Side-chain substitutions in a minibinder against isopentenyl-diphosphate Delta-isomerase

The target is isopentenyl-diphosphate Delta-isomerase from Desulfovibrio.

Target sequence: MIETIYLQLLHTLEDKVEVVDDYDRPLAVMPVADVHRHPLKHRVVLTLLYDTCGRLYLQRRARTKTLYPGRWDLSSTGHVLAGESREHAALRELNEELGVFPGKVTWVAHIPASKETELADITLFSARLGGDQPCPNPQEVSEGIFVDREELEAMLQNFREILTPAVIWAAEEDYLFRPAPTNQEADQDVS

Starting binder sequence: MTDQEKFNEAVQAIYDDFRENGPPKTKEETREAVRDAREELRDSLPEDMLDSLREIVESIAEFLN

Folding the sequences together gives this model.
Amino acid sequence: MIETIYLQLLHTLEDKVEVVDDYDRPLAVMPVADVHRHPLKHRVVLTLLYDTCGRLYLQRRARTKTLYPGRWDLSSTGHVLAGESREHAALRELNEELGVFPGKVTWVAHIPASKETELADITLFSARLGGDQPCPNPQEVSEGIFVDREELEAMLQNFREILTPAVIWAAEEDYLFRPAPTNQEADQDVS
Amino acid sequence: MTDQEKFNEAVQAIYDDFRENGPPKTKEETREAVRDAREELRDSLPEDMLDSLREIVESIAEFLN
């Protein structure tokens, strides 16, 4: 079990990310494992995937994951690799974890790096299914479901322990079922 | 300042120095830069963060070279 978890993490631990300053300027390129060990500020993306009805996809973490095995998590998460844009990272992770190809992602929020984020500088995106159906990668994700607002609220009230802290945080910050932004608001931050 | 904040400032300062004055280009120059950074920060940072400086100096130098 420990050796299996190590082997599953090996290639992601060798992936390279940029260490950034307070102005998002790259200072160094390091393996993911090193950035987390120090830790140092680095870029992370979280993506909320919605179906055509506006339901949110929750992934269930594979039981082999080191953190929160078997818990329900946000649709997709991942590191921004060195030389990669945040938008490209979000789309890549959606494909790698869920096998979907949305054409674009839409900026929702920026959560600055802090001790609480373990120095991850987080960009939250949303995406809509185009014509794909999620096909979770079983090495990352054991299953997935689409939930509406009422279903998620019921999980938070009655089964909070089956959710990752990220789901709880995003729900309590009211990020998961927001009104769509206007064009002026949509032009902020991501570009 | 917290130790993490001091560490982040130290990383920025190493980057700024290498950007302005040129990064080390040989293994010997890199070892000297590590020694210098460690000596300068010895009284400011805990030992575990001082131990990280080799990897940080090497990574910044590789990035700028």

All structures and outcomes here are computed predictions, and none is a measurement.

The first variant changes binder Gln4 to Trp and Phe63 to Ile. Gln4, in helix 1, hydrogen-bonds to the backbone of target Pro39 and touches Leu119, while Phe63, in helix 3, lies across target Pro26, Leu27, Ala28 and Val29. The call for this pair is that predicted binding is down. No reliable pose emerges. Trp may be unable to reproduce the hydrogen bond, and Ile probably covers less surface than a flat ring. The starting design remains the parent.

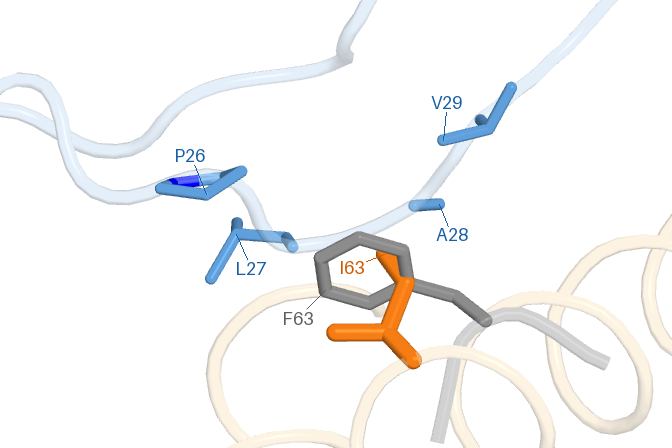
Binder Phe63 to Ile beside target Pro26 to Val29, with the old side chain gray, the new one orange and target residues blue. In every panel, a dashed line is a polar contact in that particular model; the text goes by what most predictions agree on, which may be fewer bonds.

Next come Tyr15 to Ile and Ser59 to Trp. Binder Tyr15, in helix 1, rests on target Leu27, and Ser59, in helix 3, on target Met30. The predicted affinity trails the parent's by a wide margin, and the binder cannot be placed with confidence. If even Ser reaches Met30, there may be little room for Trp, though losing the Tyr ring could matter as much.

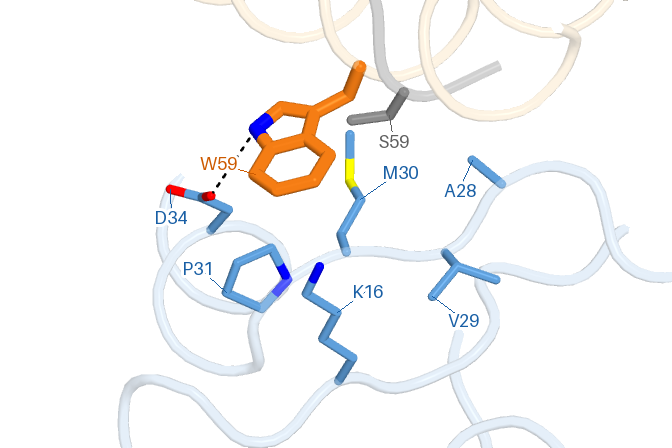
Binder Ser59 to Trp, with target Ala28, Val29, Met30, Pro31 and Asp34.

Ser52 to Gln is paired with Ser59 to Met. Binder Ser52, in helix 3, hydrogen-bonds to target His38, and Ser59 meets target Met30. Predicted affinity class: compromised. The pose is again uncertain. Both substitutions lengthen a short side chain that already reaches the target, so either could hold helix 3 away from the surface.

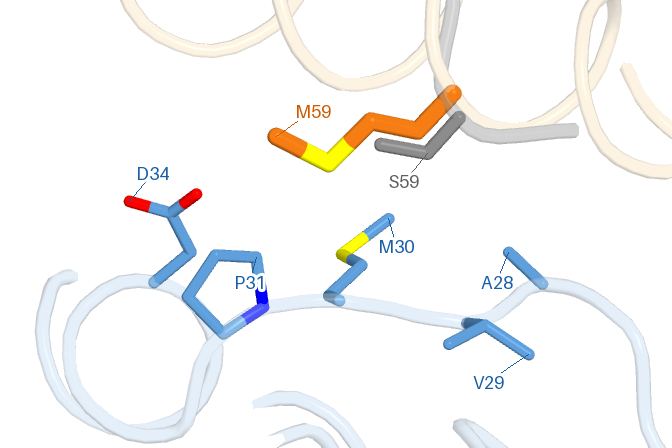
Binder Ser59 to Met near target Met30, Pro31 and Asp34.

The following variant combines Asn8 to Gln, Gln12 to Arg and Ser59 to Ala. In helix 1, Asn8 only grazes target Leu119 and Gln12 grazes target Asp21 and Leu27, while Ser59 sits against Met30. Here the call is that predicted binding is sharply up. Gln8 hydrogen-bonds to the backbone of target Val20 and Lys41 and lies against Lys41, a reach its extra methylene probably allows. Ala59 keeps the Met30 contact with a nonpolar, helix-favoring side chain. Arg12 lands near target Arg25, a like-charge pairing with no obvious benefit, but binder Tyr15 now rests on Arg25 and Asp16 forms a salt bridge with it. Gln4 lets go of Leu119. The gain belongs to the three substitutions together, and this variant becomes the parent.

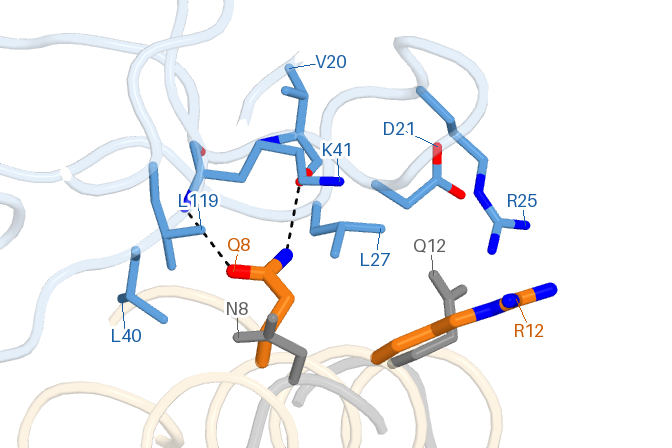
Binder Asn8 to Gln and Gln12 to Arg, with target Val20, Asp21, Arg25, Leu27 and Lys41.

On this parent, Tyr15 goes to Trp, Ile56 to Met and Ala59 to Pro. Tyr15 covers target Arg25 and Leu27, and both Ile56 and Ala59 contact target Met30 from helix 3. The modelled affinity falls far short of the parent's, with no dependable pose. Pro lacks the amide hydrogen that a helix uses and may distort helix 3 where it meets Met30, but the other two substitutions cannot be cleared.

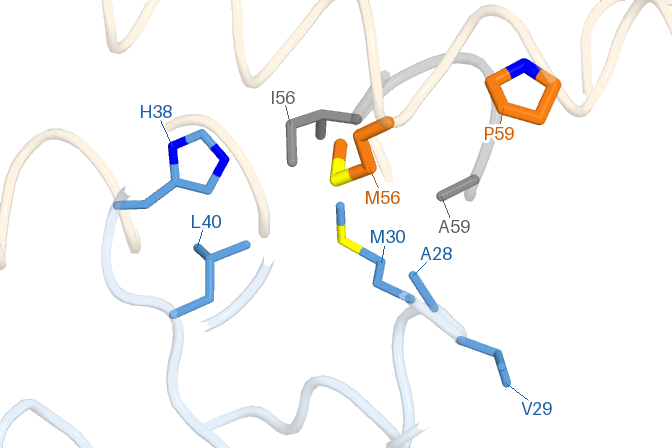
Binder Ile56 to Met and Ala59 to Pro, laid onto the parent's pose, near target Met30, His38 and Leu40.

Another variant takes Gln8 to Asn, Val34 to Thr and Ala59 to Ser. Gln8 bonds to the backbone of target Val20 and Lys41, binder Val34 in helix 2 has no lasting target contact, and Ala59 touches target Met30. Expected affinity class: severely compromised. Asn8 loses those bonds and merely brushes Leu119, Ser59 still meets Met30, and Thr34 stays off the target. New contacts from binder Gln4 to Pro39 and Leu119, and from Ser52 to His38, do not compensate. Since Arg12 is still present, the earlier gain probably depends on Gln8, Ala59 or both, although Thr34 could also affect the fold.

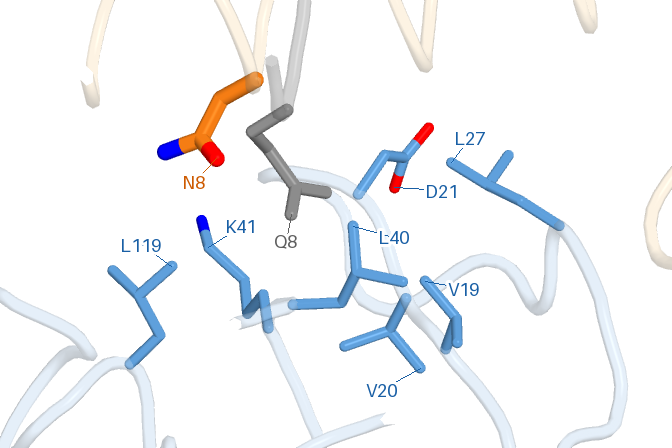
Binder Gln8 to Asn among target Val20, Leu40, Lys41 and Leu119.

Three substitutions in helix 1 follow: Phe7 to Tyr, Gln8 to Phe and Val11 to Leu. Phe7 sits on target His38 and Leu40, Gln8 holds the backbone of Val20 and Lys41, and Val11 lightly touches Leu27 and Leu40. The computed call is that binding is far down. Tyr7 hydrogen-bonds to His38 in place of the old packing, Phe8 lies on Leu40, Lys41 and Leu119, and Leu11 only skims Leu40. Binder Tyr15 loses Arg25, Ser52 its bond to His38, and Ile56 its contact with Met30. The added bulk may shift the whole binder, and a ring at position 8 cannot replace the amide's hydrogen bonds.

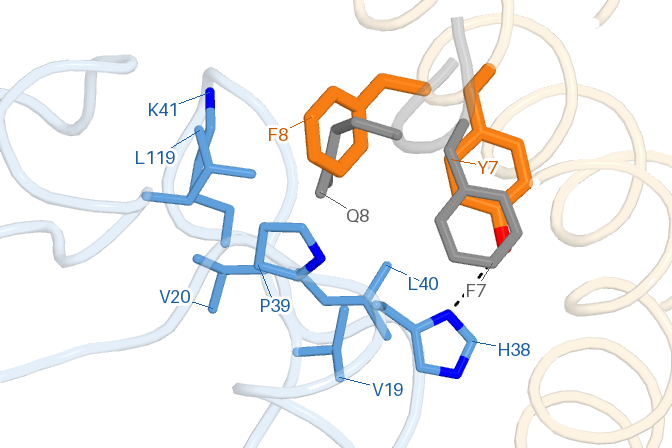
Binder Gln8 to Phe and Phe7 to Tyr, with target Val20, His38, Leu40, Lys41 and Leu119.

In helix 3, Ser52 goes to Asp and Glu55 to Pro. Ser52 hydrogen-bonds to target His38. Glu55 also bonds to His38 and forms a salt bridge with Arg37, but it lies near the like charge of target Asp34. The predicted affinity of this pair exceeds the parent's. Asp52 now makes both the salt bridge to Arg37 and the bond to His38, and it fits against both residues, while Pro55 only grazes Met30. Binder Asp48 and Met49 come onto His38, and Ile56 gains Leu40. Moving the acid about one helical turn seems to preserve its partners while easing repulsion from Asp34. Nothing shows that Pro itself helps. Both substitutions are carried forward in the new parent.

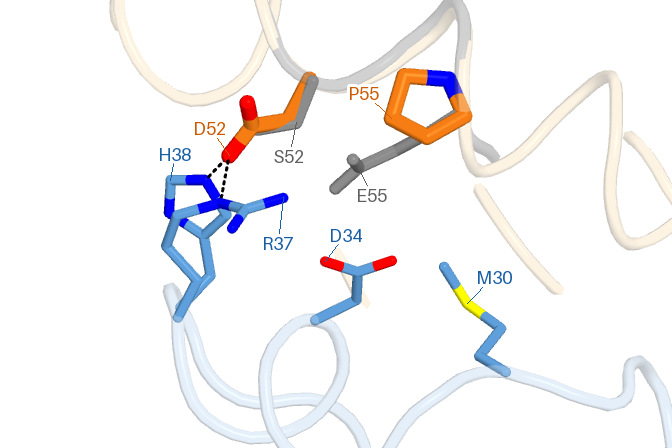
Binder Ser52 to Asp and Glu55 to Pro, with target Met30, Asp34, Arg37 and His38.

Pro55 to Ile is then tried with Ile60 to Leu. Both old residues are in helix 3 and make only light contact, Pro55 with target Met30 and Ile60 with target Leu27 and Ala28. Modelled affinity class: compromised. Ile55 skims Met30, Asp34 and Arg37, Leu60 settles on Leu27, and binder Ile56 loses Leu40. A nonpolar group beside two charged residues may be a poor match, but the contacts give no clear cause.

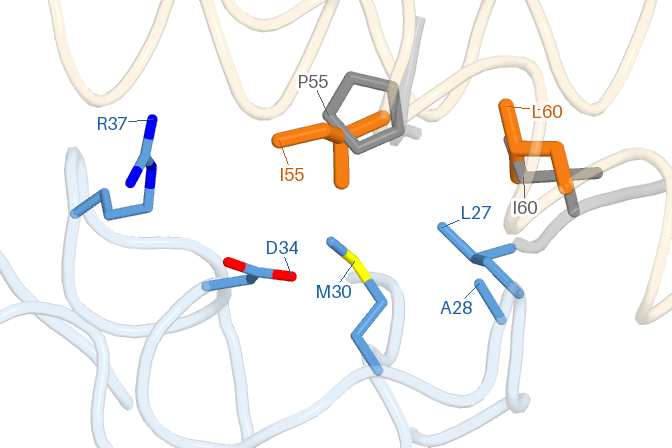
Binder Ile60 to Leu and Pro55 to Ile, with target Leu27, Ala28, Met30, Asp34 and Arg37.

The next pair is Phe7 to Glu and Tyr15 to Leu. Phe7 lies against target His38 and Leu40, and Tyr15 against Arg25 and Leu27. The call is that predicted binding is steeply down, and no trustworthy pose is found. Helix 1 loses both rings at once, and burying a carboxylate against Leu40 would probably be costly.

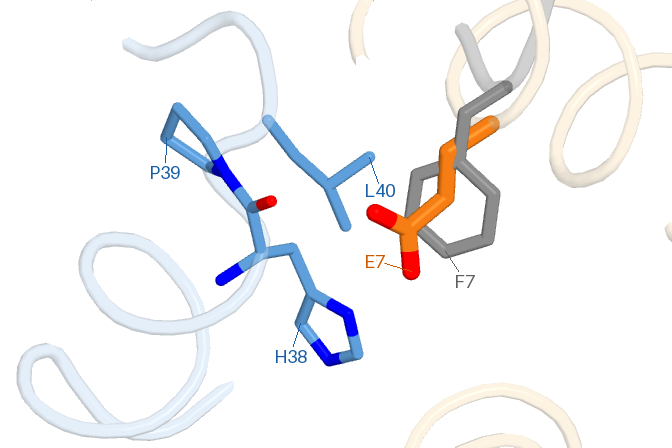
Binder Phe7 to Glu beside target His38, Pro39 and Leu40.

Phe7 to Arg, Gln8 to Arg and Tyr15 to Phe come together. The old residues hold target His38 and Leu40, the backbone of Val20 and Lys41, and Arg25 and Leu27, respectively. The expected affinity is far below the parent's, and the binder finds no settled placement. Two new positive charges near target Lys41, replacing a ring and a well-placed amide, are a plausible cause. The effect of removing the Tyr15 hydroxyl cannot be separated from theirs.

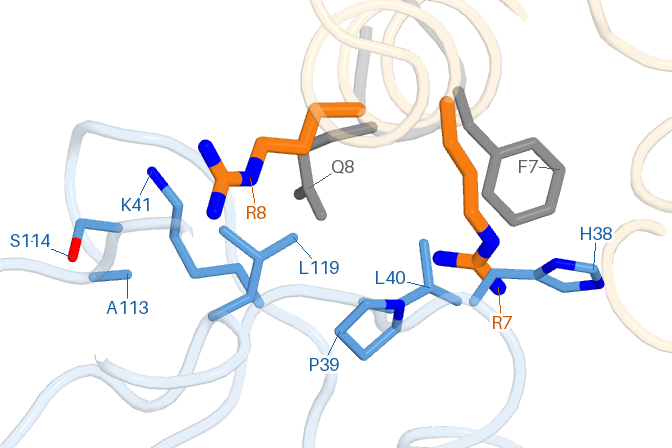
Binder Gln8 to Arg and Phe7 to Arg, laid onto the parent's pose, near target His38, Leu40, Lys41 and Leu119.

Thr2 to Glu is combined with Val11 to Met. Binder Thr2, in the N-terminal loop, makes no consistent target contact, and Val11 touches target Leu40 in this parent. Predicted affinity class: essentially unaltered. Glu2 lies against target Lys115 and forms a salt bridge with it, and Met11 reaches Val19, Met30 and Leu40, while binder Ile56 loses Leu40. An exposed salt bridge often adds little, and Met11 may simply take over packing from Ile56. The parent is kept.

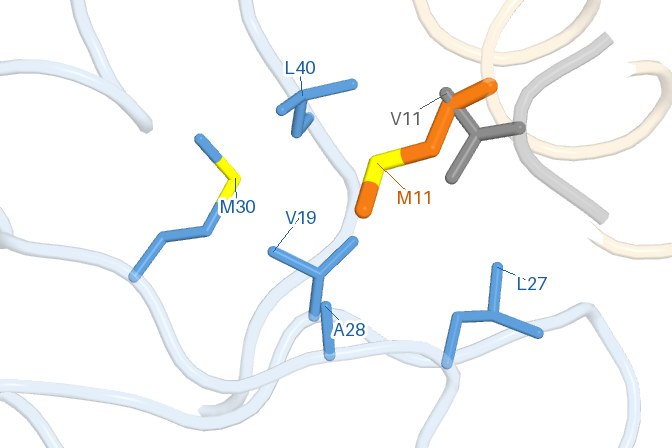
Binder Val11 to Met among target Val19, Leu27, Met30 and Leu40.

Asp52 to Glu is paired with Ile60 to Gln. Asp52 engages target Arg37 and His38, and Ile60 lightly touches Leu27 and Ala28. The modelled call is that binding is far down, with the pose left unresolved. Glu keeps the charge but may overshoot a site suited to a shorter side chain, as Gln may have done there earlier. A polar residue at position 60 could also disturb the binder's own packing.

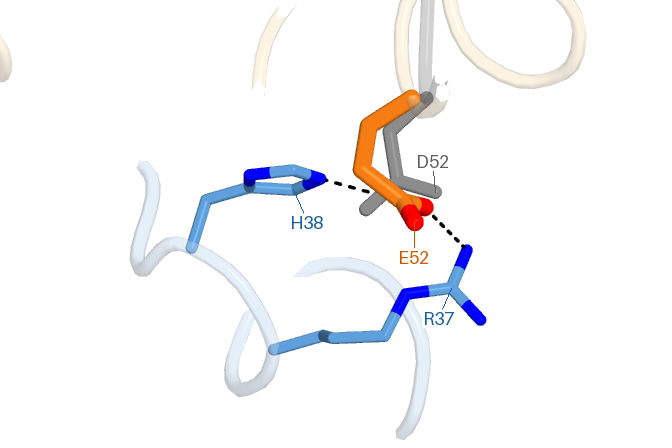
Binder Asp52 to Glu beside target Arg37 and His38.

Tyr15 to Trp returns, this time with Ala59 to Tyr. Tyr15 rests on target Arg25 and Leu27, and Ala59 on Met30. The predicted affinity trails the parent's by a long way, and no convincing pose forms. Tyr59 probably crowds Met30, in keeping with Trp and Met at this position. Trp15 may also be too large, but it is never tested alone.

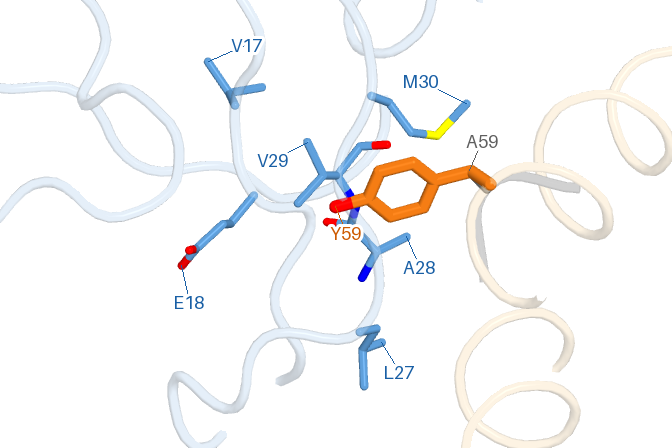
Binder Ala59 to Tyr, laid onto the parent's pose, near target Leu27, Ala28, Val29 and Met30.

Another variant changes Phe7 to Leu and Asp52 to Ile. Both old residues meet target His38, with Phe7 also on Leu40 and Asp52 salt-bridged to Arg37. Computed affinity class: compromised. Leu7 keeps Leu40 but loses His38. Ile52 still touches His38 but makes neither the hydrogen bond nor the salt bridge, and binder Val11 picks up Leu27. Aliphatic side chains seem able to hold the pose without replacing the ring and the charge.

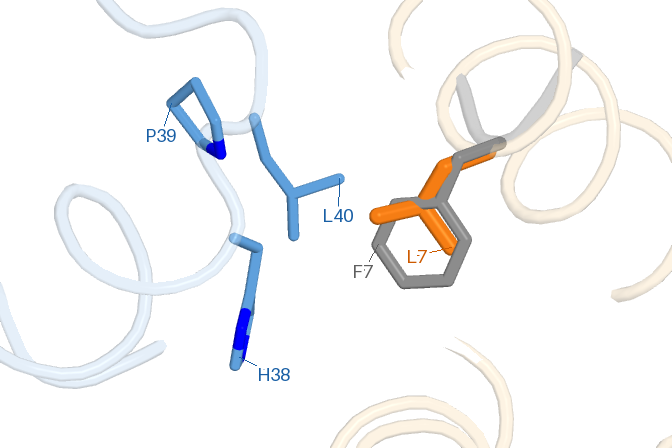
Binder Phe7 to Leu beside target His38, Pro39 and Leu40.

Arg12 to Lys is tried with Ile60 to Leu. Arg12 sits near the like charge of target Arg25, and Ile60 grazes Leu27 and Ala28. The call is that predicted binding is sharply down. Lys12 lies on Asp21 and Leu27 and is still close to Arg25. As before, Leu60 meets Leu27 and binder Ile56 loses Leu40. The drop is larger than in the other Leu60 variant, which hints that Lys is a poor stand-in for Arg, perhaps because its more concentrated charge is harder to accommodate beside Arg25. The contacts alone do not explain so large a loss.

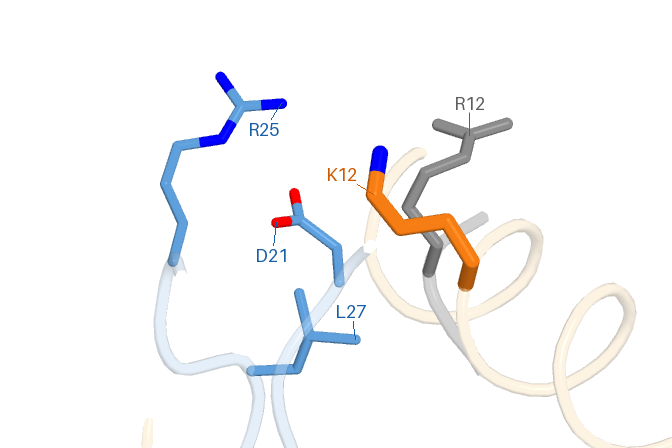
Binder Arg12 to Lys, with target Asp21, Arg25 and Leu27.

The best design overall carries Asn8 to Gln, Gln12 to Arg, Ser52 to Asp, Glu55 to Pro and Ser59 to Ala. It is predicted to bind far better than the starting design, and its modelled interface is confident.

Final binder sequence: MTDQEKFQEAVRAIYDDFRENGPPKTKEETREAVRDAREELRDSLPEDMLDDLRPIVEAIAEFLN

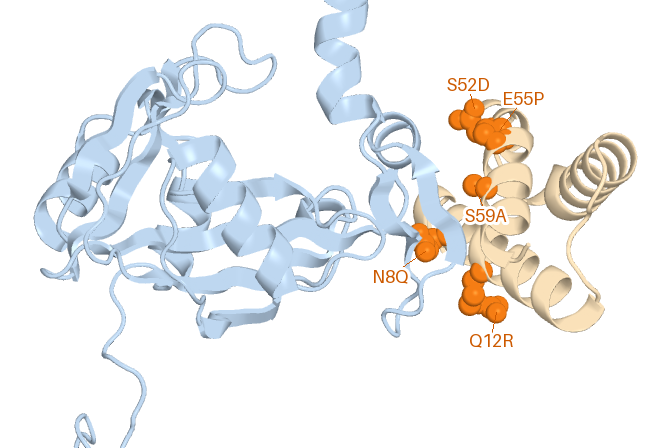
The final complex, with the target pale blue, the binder pale orange and side chains that differ from the start as orange spheres.

The predictions favor a binder that presents helices 1 and 3 to the target stretches from Arg25 to Met30 and from Arg37 to Lys41. On helix 1, they favor Phe7 against target His38 and Leu40, an amide with the reach of Gln at position 8 for the backbone of Val20 and Lys41, and a nonpolar residue at 11. Tyr15 covers target Arg25 and Leu27, with Asp16 supplying the opposite charge for Arg25, and Arg appears preferable to Lys at 12. On helix 3, they favor a short acid at 52 for target Arg37 and His38, Ile56 against Met30 and Leu40, a side chain as small as Ala at 59, and the Phe63 ring across Pro26 to Val29.

The predictions disfavor bulk or Pro at binder position 59, charge at 7, longer side chains at 52, replacement of Tyr15 or Ile60, and probably an acid close to target Asp34. Extra contacts do not by themselves raise predicted affinity. Because every variant changes more than one residue, these preferences are inferences from combinations.